Side-chain swaps in a minibinder against a Flavobacterium DUF3347 domain-containing protein

Target sequence: MKNLIIAFSLFFAVGASAQAKKQLTPAKATPKAAVVAAPKLTNLEKAQKNVADLNAFIPLSAEKQATFTELFTTKYKMLEGAGDSADRKQIISYQIARKIEASIDAESFEKIKSNETLFQKLTN

Starting binder sequence: DDDDDDEDADGRDLFDRLKRLMRENPDGGAFFDDDFLAYLEKYMEKGDPDNARFFLENALDLLEDA

Predicted complex (target, then binder):
């Protein structure tokens, strides 16, 4: 019980008691985990950056932003499992590109493809 | 639990199970869709079933988490 309380305290401060009051108010700096600037981003945080970059380039509805968040989260999970396999990485990149193409109009997709820096960030 | 489908099955059985789960869970298809499964099926025919199994197992994991 004793030494594990540090982790439970963070959990309680973020998840249970401290957060219950502010359901619909603007977020405050109470969630310290987000402020800690962890040395690594989670797959969700990486996916959110992909969506932010895409949305800044081609504006997306909230529904599409949620869809792309799920897509890119899955991308990063799959890339973790792919390790150093070039074949698995290429298959992942292929599928991500197809899903982006299917989710937006053709003109927007051509703009994304022409921005190779962005396209590589989204597919890798 | 999921071993009632004989989890030792080869990639073809995983493929068929995944297709069934995708029909039952149409909202779980952000990354995995029918066209991707068709692509993986061709990949298995080319004699690289380890890569196809990788994607099939991850798809099953995602659908079970959903």
């Amino acid at each position: 019980m004793k030494n594990l309380i540090i982790a439970f305290s963070l959990f309680f401060a973020v998840g249970a008691s401290a957060q219950a009051k502010k359901q619909l108010t603007p977020a405050k700096a109470t969630p310290k985990a987000a402020v800690v600037a962890a040395p690594k981003l989670t797959n969700l945080e990486k996916a959110q950056k992909n969506v932010a970059d895409l949305n800044a380039f081609i504006p997306l509805s909230a529904e599409k932003q949620a869809t792309f968040t799920e897509l890119f989260t899955t991308k990063y999970k799959m890339l973790e499992g792919a390790g150093d396999s070039a074949d698995r990485k290429q298959i992942i990149s292929y599928q991500i590109a197809r899903k982006i193409e299917a989710s937006i109009d053709a003109e927007s997709f051509e703009k994304i493809k022409s921005n190779e820096t962005l396209f590589q960030k989204l597919t890798n | 639990d999921d071993d009632d489908d004989d989890e030792d099955a080869d990639g073809r059985d995983l493929f068929d199970r995944l297709k069934r789960l995708m029909r039952e869970n149409p909202d779980g298809g952000a990354f995995f869709d029918d066209d991707f499964l068709a692509y993986l099926e061709k990949y298995m025919e080319k004699g690289d079933p380890d890569n196809a199994r990788f994607f099939l197992e991850n798809a099953l994991d995602l659908l079970e988490d959903a």

Binding was never measured, and every structure and outcome below is a computed prediction.

(1) The starting binder, the first parent, was changed by F31Y/F36L/N58M, and predicted binding was impaired. In the parent, loop residue F31 lay against target L71, T74, I92, Q95 and I96, F36 met target I91 and Q95, and N58 met target M78. The candidate could not be placed reliably. A hydroxyl may suit F31's largely nonpolar surroundings poorly, but no swap was tested alone.

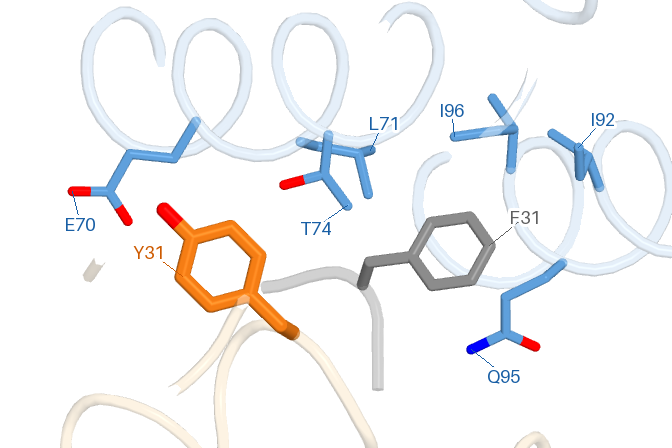
F31Y on the parent's pose near target L71, I92, Q95 and I96, with the old side chain gray, the new one orange and target residues blue. Dashes in these pictures mark polar contacts in a single prediction; the text follows the consensus of the predictions, so the two can differ.

(2) With D35E/N51T, modelled binding stayed about where it was. On helix 2, the longer E35 kept the salt bridge to target R98 and also rested against that residue. On helix 3, T51 traded a hydrogen bond to target R88 for simple contact. The parent was retained.

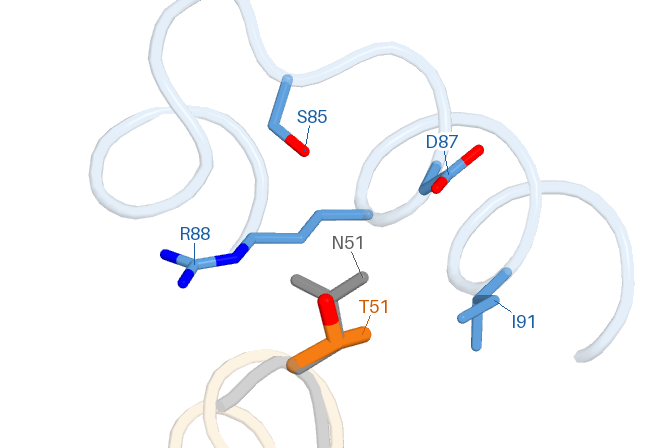
N51T beside target S85, D87, R88 and I91.

(3) Predicted binding, given D33L/F54L, dropped sharply. Loop residue D33 had formed a hydrogen bond to target Q95 and a salt bridge to K99, while F54 on helix 3 had covered target M78, G81, A82 and R88. No dependable pose emerged. Leucine offers neither the charge of aspartate nor the flat face of phenylalanine, so either loss could have mattered.

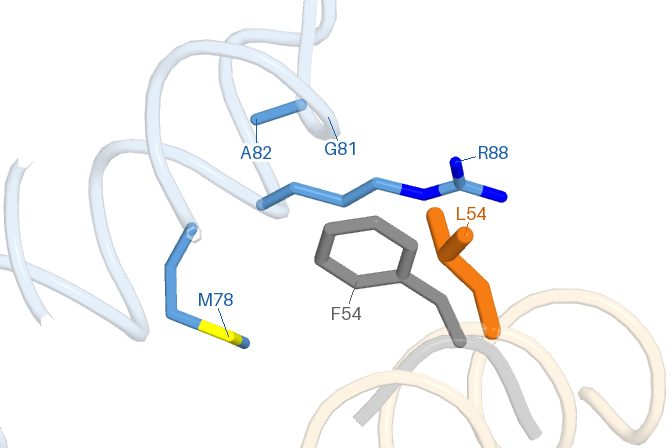
F54L on the parent's pose, with target M78, G81, A82 and R88.

(4) Under F36R/Y39D/L62F, the modelled interaction was strongly disfavoured. The helix 2 aromatics F36 and Y39 had shared target I91, and L62 on helix 3 had met target T74 and K77. The candidate's placement was uncertain. Bringing charges up to the nonpolar I91 was a plausible cost, as was the added bulk at binder position 62.

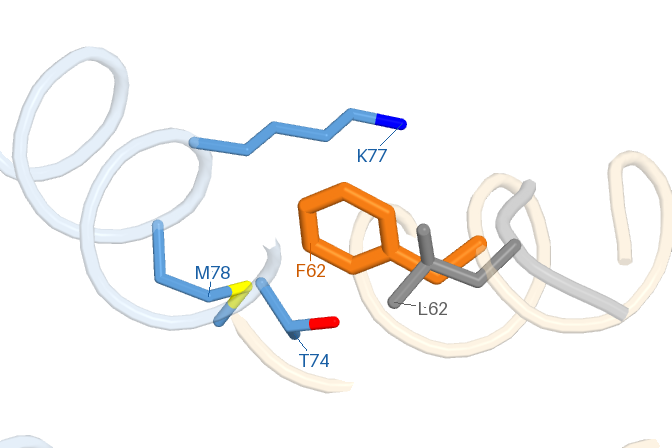
L62F on the parent's pose, with target T74, K77 and M78.

(5) The swaps D33S/D50W brought a large predicted impairment. Serine could not reproduce the salt bridge from D33 to target K99, and tryptophan put a large ring on helix 3 where D50 had only grazed target R88. Without a trustworthy pose, the lost charge was a suspect rather than an established cause.

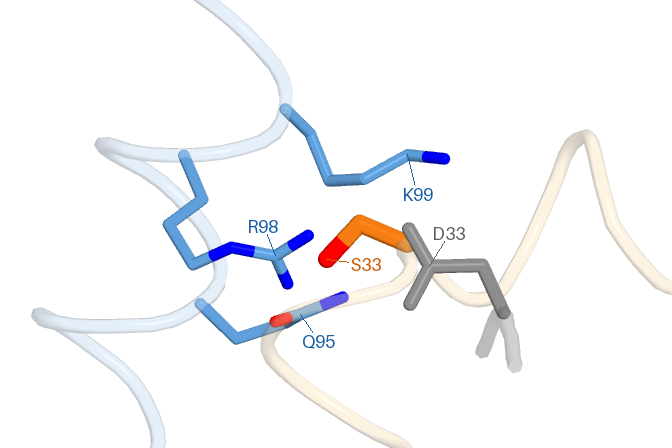
D33S on the parent's pose, with target Q95, R98 and K99.

(6) For F32N/Y43L/D48H, expected binding was essentially unchanged. N32 gave up the loop's contact from that position to target M78, which binder F31 picked up, and L43 only brushed target I91. H48 removed a negative charge near target D87 but made no lasting contact. Relief of that repulsion may have offset the lost packing. The parent stood.

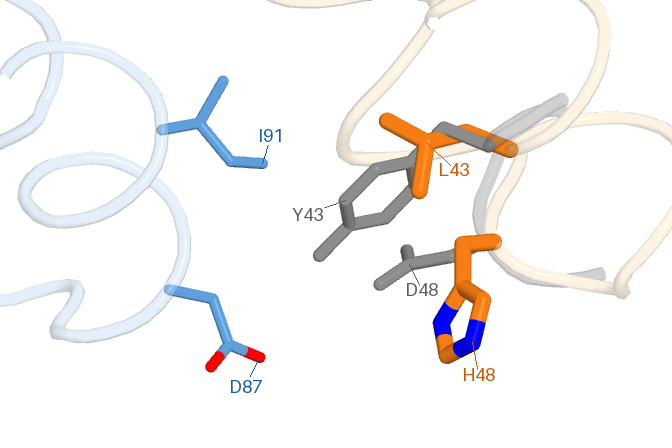
Y43L and D48H with target D87 and I91.

(7) Modelled binding, given Y39F/F55L, stayed roughly level. F39 held target I91 and Y94 and also reached Q95, suggesting that the ring mattered more than the hydroxyl. On helix 3, L55 kept target I91 but lost M78, R88 and I92. New contacts from binder F31 and F32 to target M78 and T74 may have compensated. Neither swap was kept.

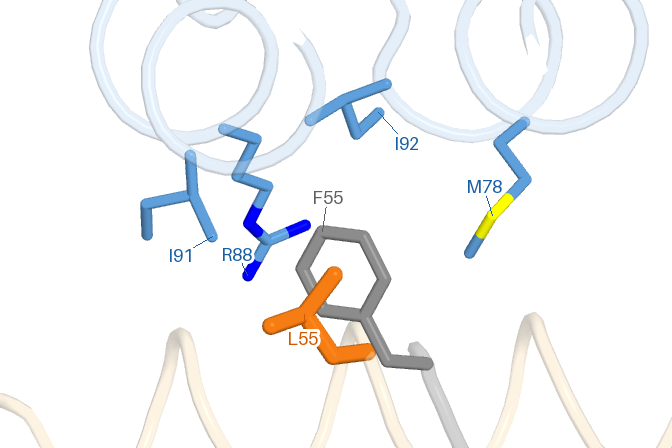
F55L with target M78, R88, I91 and I92.

(8) Under G28H/D35E/A59G, the predicted interaction was favoured, and this candidate became the parent. H28 in the loop and G59 on helix 3 made faint new contacts with target E70 and M78, respectively. E35 again lay along target R98 and kept the salt bridge. Since D35E had also appeared in the neutral candidate 2, it could not simply be credited, and these small changes did not clearly explain the gain.

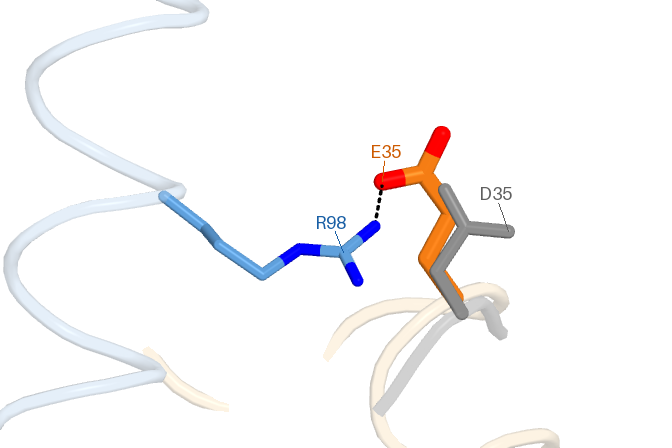
D35E beside target R98.

(9) The new parent was changed by F36Y/L62I, and predicted binding was enhanced. Y36 left target I91 but stayed against Q95, a polar neighbour that may suit tyrosine. I62 settled against target K77, which leucine had only skimmed in this parent. Binder H28 closed on target E70, and F31 gained M78 and K99 while losing I92 and a backbone hydrogen bond to Q95. Both swaps were carried forward.

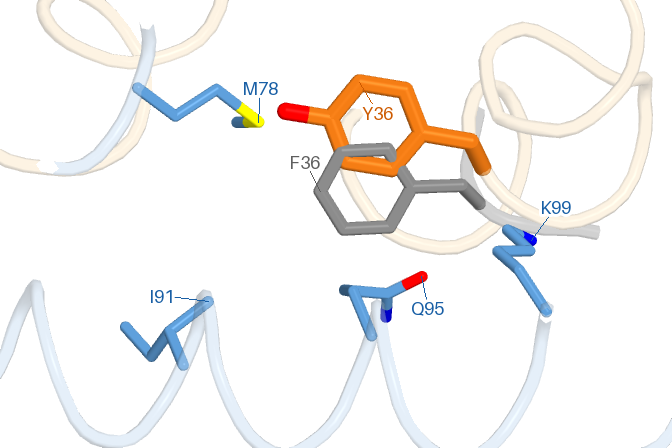
F36Y with target M78, I91, Q95 and K99.

(10) With N51H/F54L, modelled binding got much worse, and no reliable complex was obtained. In the parent, N51 had hydrogen-bonded to target D87 and R88, and F54 had spanned target G81, A82 and R88. F54L was shared with candidate 3, hinting that the flat surface offered by glycine and alanine suits a ring, although histidine may also have disturbed the hydrogen bonds.

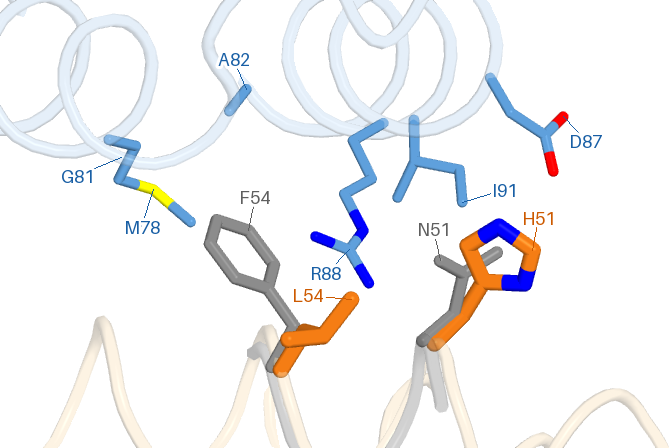
N51H and F54L on the parent's pose, with target G81, A82, D87 and R88.

(11) Predicted binding, given D27K/N51Y, fell. Loop position 27 remained at the fringe of target E70, and the reversed charge produced no salt bridge. Y51 leaned on target D87, R88 and I91 but lost asparagine's hydrogen bonds. As threonine had been tolerated here without such bonds, bulk may have been the greater problem.

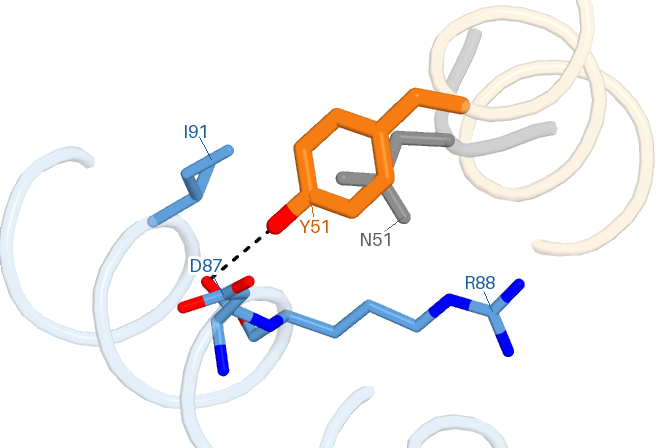
N51Y with target D87, R88 and I91.

(12) Under F32I/Y36P, the computed interaction was heavily disfavoured, with no credible pose. F32 had rested on target T74 and Y36 on target Q95. Proline both removed the ring and risked distorting helix 2. It was the likelier cause, given that candidate 6 had lost F32 without net harm.

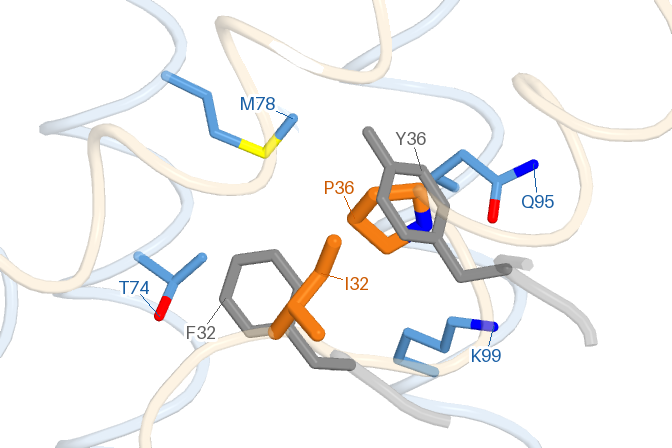
Y36P and F32I on the parent's pose, with target T74, M78, Q95 and K99.

(13) The swaps D27N/D33S/Y39K severely impaired predicted binding and left the pose unresolved. D27 had been marginal at target E70, but D33 had paired with target K99, and Y39 had lain across target I91, Y94 and Q95. Removing an acid and replacing a ring with lysine probably suited this partly nonpolar, positively charged stretch poorly.

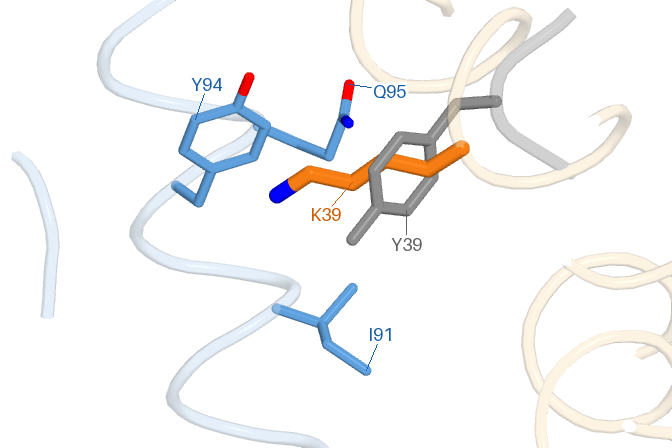
Y39K on the parent's pose, with target I91, Y94 and Q95.

(14) With F31M/I62W, expected binding got far worse. M31 preserved most of phenylalanine's contacts but lost target I96, while W62 kept target K77 and extended to T73. Binder N51 also lost its hydrogen bond to target D87, and F55 its contact with M78. A flexible chain may have filled the loop's site less well, or tryptophan may have nudged helix 3.

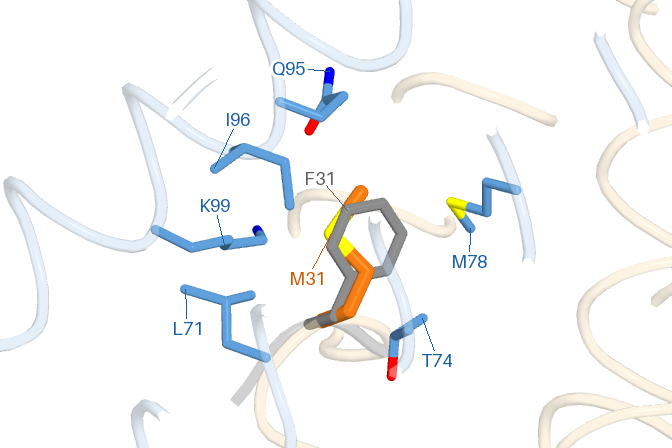
F31M with target L71, T74, M78, Q95, I96 and K99.

(15) Modelled binding, given D27W/Y36L, declined. W27 lay against target E70 and L36 still met Q95, but the binder shifted. Its H28 and F32 came away from target E70 and T74, while F31 regained I92 and the backbone hydrogen bond to Q95. Tryptophan may have displaced H28, or leucine may have supported the pose less well than tyrosine.

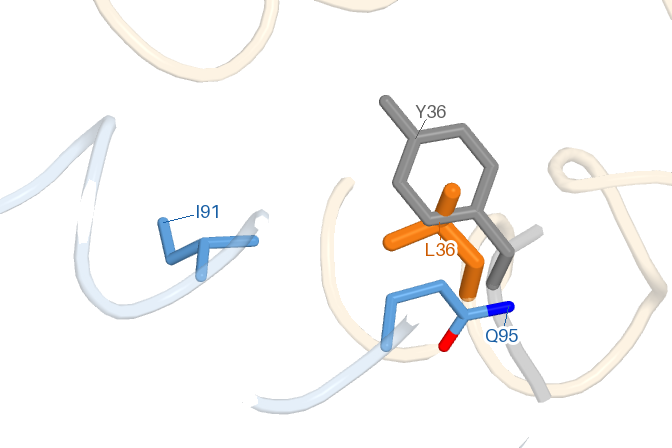
Y36L near target I91 and Q95, with the parent overlaid on the candidate's pose.

(16) Under Y39V/I62D, the predicted interaction was greatly disfavoured, and the binder had no dependable placement. Valine was probably too short to cover target I91, Y94 and Q95 as Y39 had. Aspartate might have paired with target K77, but it removed the nonpolar surface that I62 had presented to that lysine.

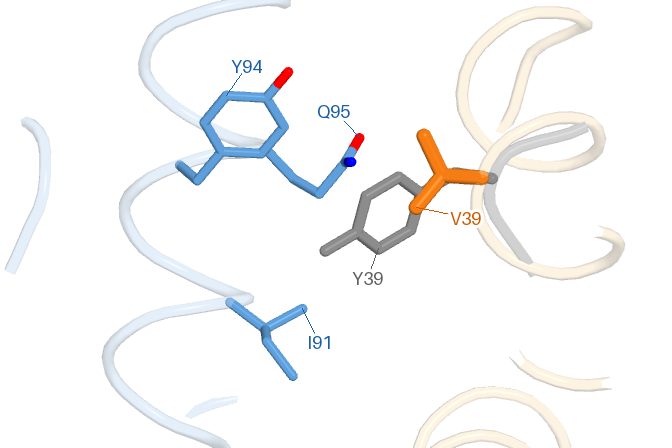
Y39V on the parent's pose, with target I91, Y94 and Q95.

(17) The binder was changed by D13V/N58Q, and predicted binding was enhanced, making this the parent. Position 13 on helix 1 had no stable target contact before or after. On helix 3, Q58 met target M78 as asparagine had, while binder F32 gained M78 and F31 lost K99. The longer neutral amide may have fitted better, but an indirect effect of V13 could not be excluded.

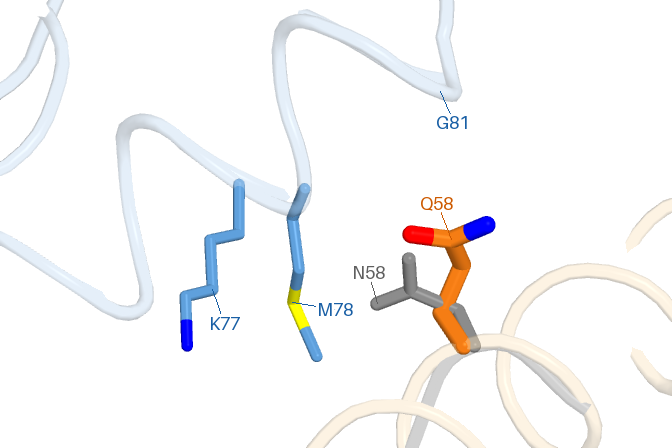
N58Q near target K77, M78 and G81, with the parent overlaid on the candidate's pose.

(18) With Y36L/Y39F/Q58E, modelled binding got worse. L36 still met target Q95, F39 kept I91 and Q95 but lost Y94, and E58 placed a charge against the nonpolar M78. Y39F had been tolerated in candidate 7, whereas leucine at position 36 had also accompanied the declines in candidates 1 and 15, making it a reasonable suspect.

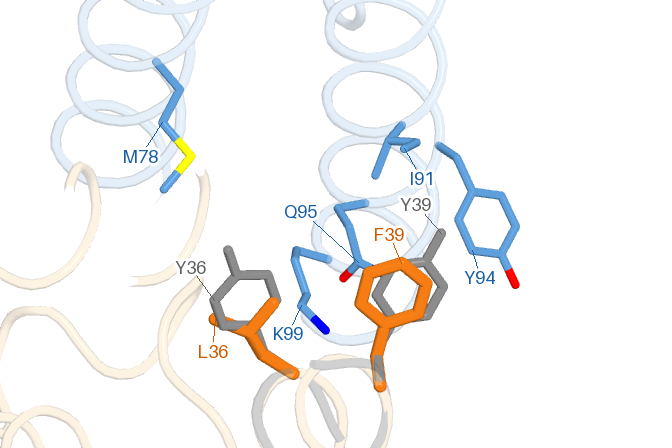
Y39F and Y36L with target M78, I91, Y94, Q95 and K99.

(19) Predicted binding, given D27F/Y36V/D65E, dropped steeply. F27 stayed peripheral to target E70, and E65 on helix 3 remained clear of the target. V36 made only glancing contact with target Q95 and K99, binder D33 lay less closely against K99, and I62 lost target M78. Shrinking the position 36 ring probably loosened the interface.

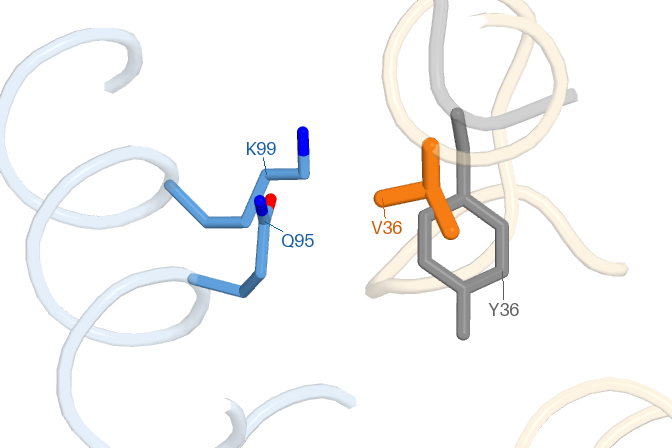
Y36V near target Q95 and K99, with the parent overlaid on the candidate's pose.

Candidate 17 was the best design overall, carrying D13V/G28H/D35E/F36Y/N58Q/A59G/L62I. It was predicted to bind far better than the starting binder, and its modelled interface, which included a hydrogen bond from binder H28 to target E70, was assigned with confidence.

Final binder sequence: DDDDDDEDADGRVLFDRLKRLMRENPDHGAFFDDEYLAYLEKYMEKGDPDNARFFLEQGLDILEDA

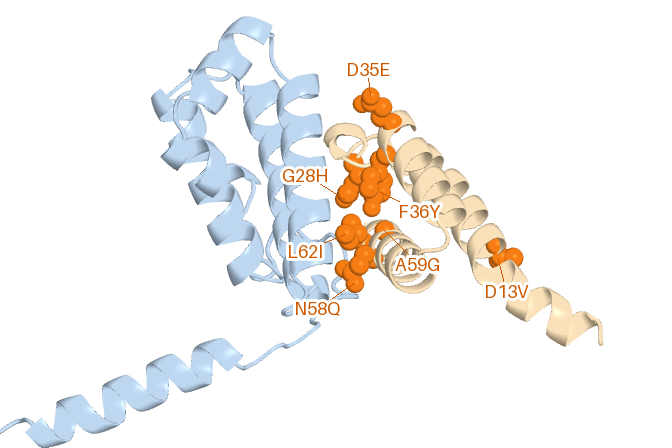
The final complex, with the target pale blue, the binder pale orange and side chains that differ from the start as orange spheres.

The predictions favoured a binder that covered the target's helical face with aromatic rings: F31 against target L71, T74, M78, Q95 and I96, Y36 against Q95, tyrosine or phenylalanine at position 39 over I91 and Y94, and F54 over G81, A82 and R88. They also favoured acids at binder positions 33 and 35, paired with target K99 and R98. A small polar residue suited position 51 beside target R88, a neutral amide position 58 beside M78, and a medium aliphatic chain position 62 beside K77. Binder positions 32, 43, 48 and 55 appeared more tolerant.

Because swaps always came in groups, these preferences remain inferences. The changes that the predictions argued against were removing the charge of D33, putting non-aromatic residues at positions 31, 36, 39 or 54, and placing rings at positions 51 or 62.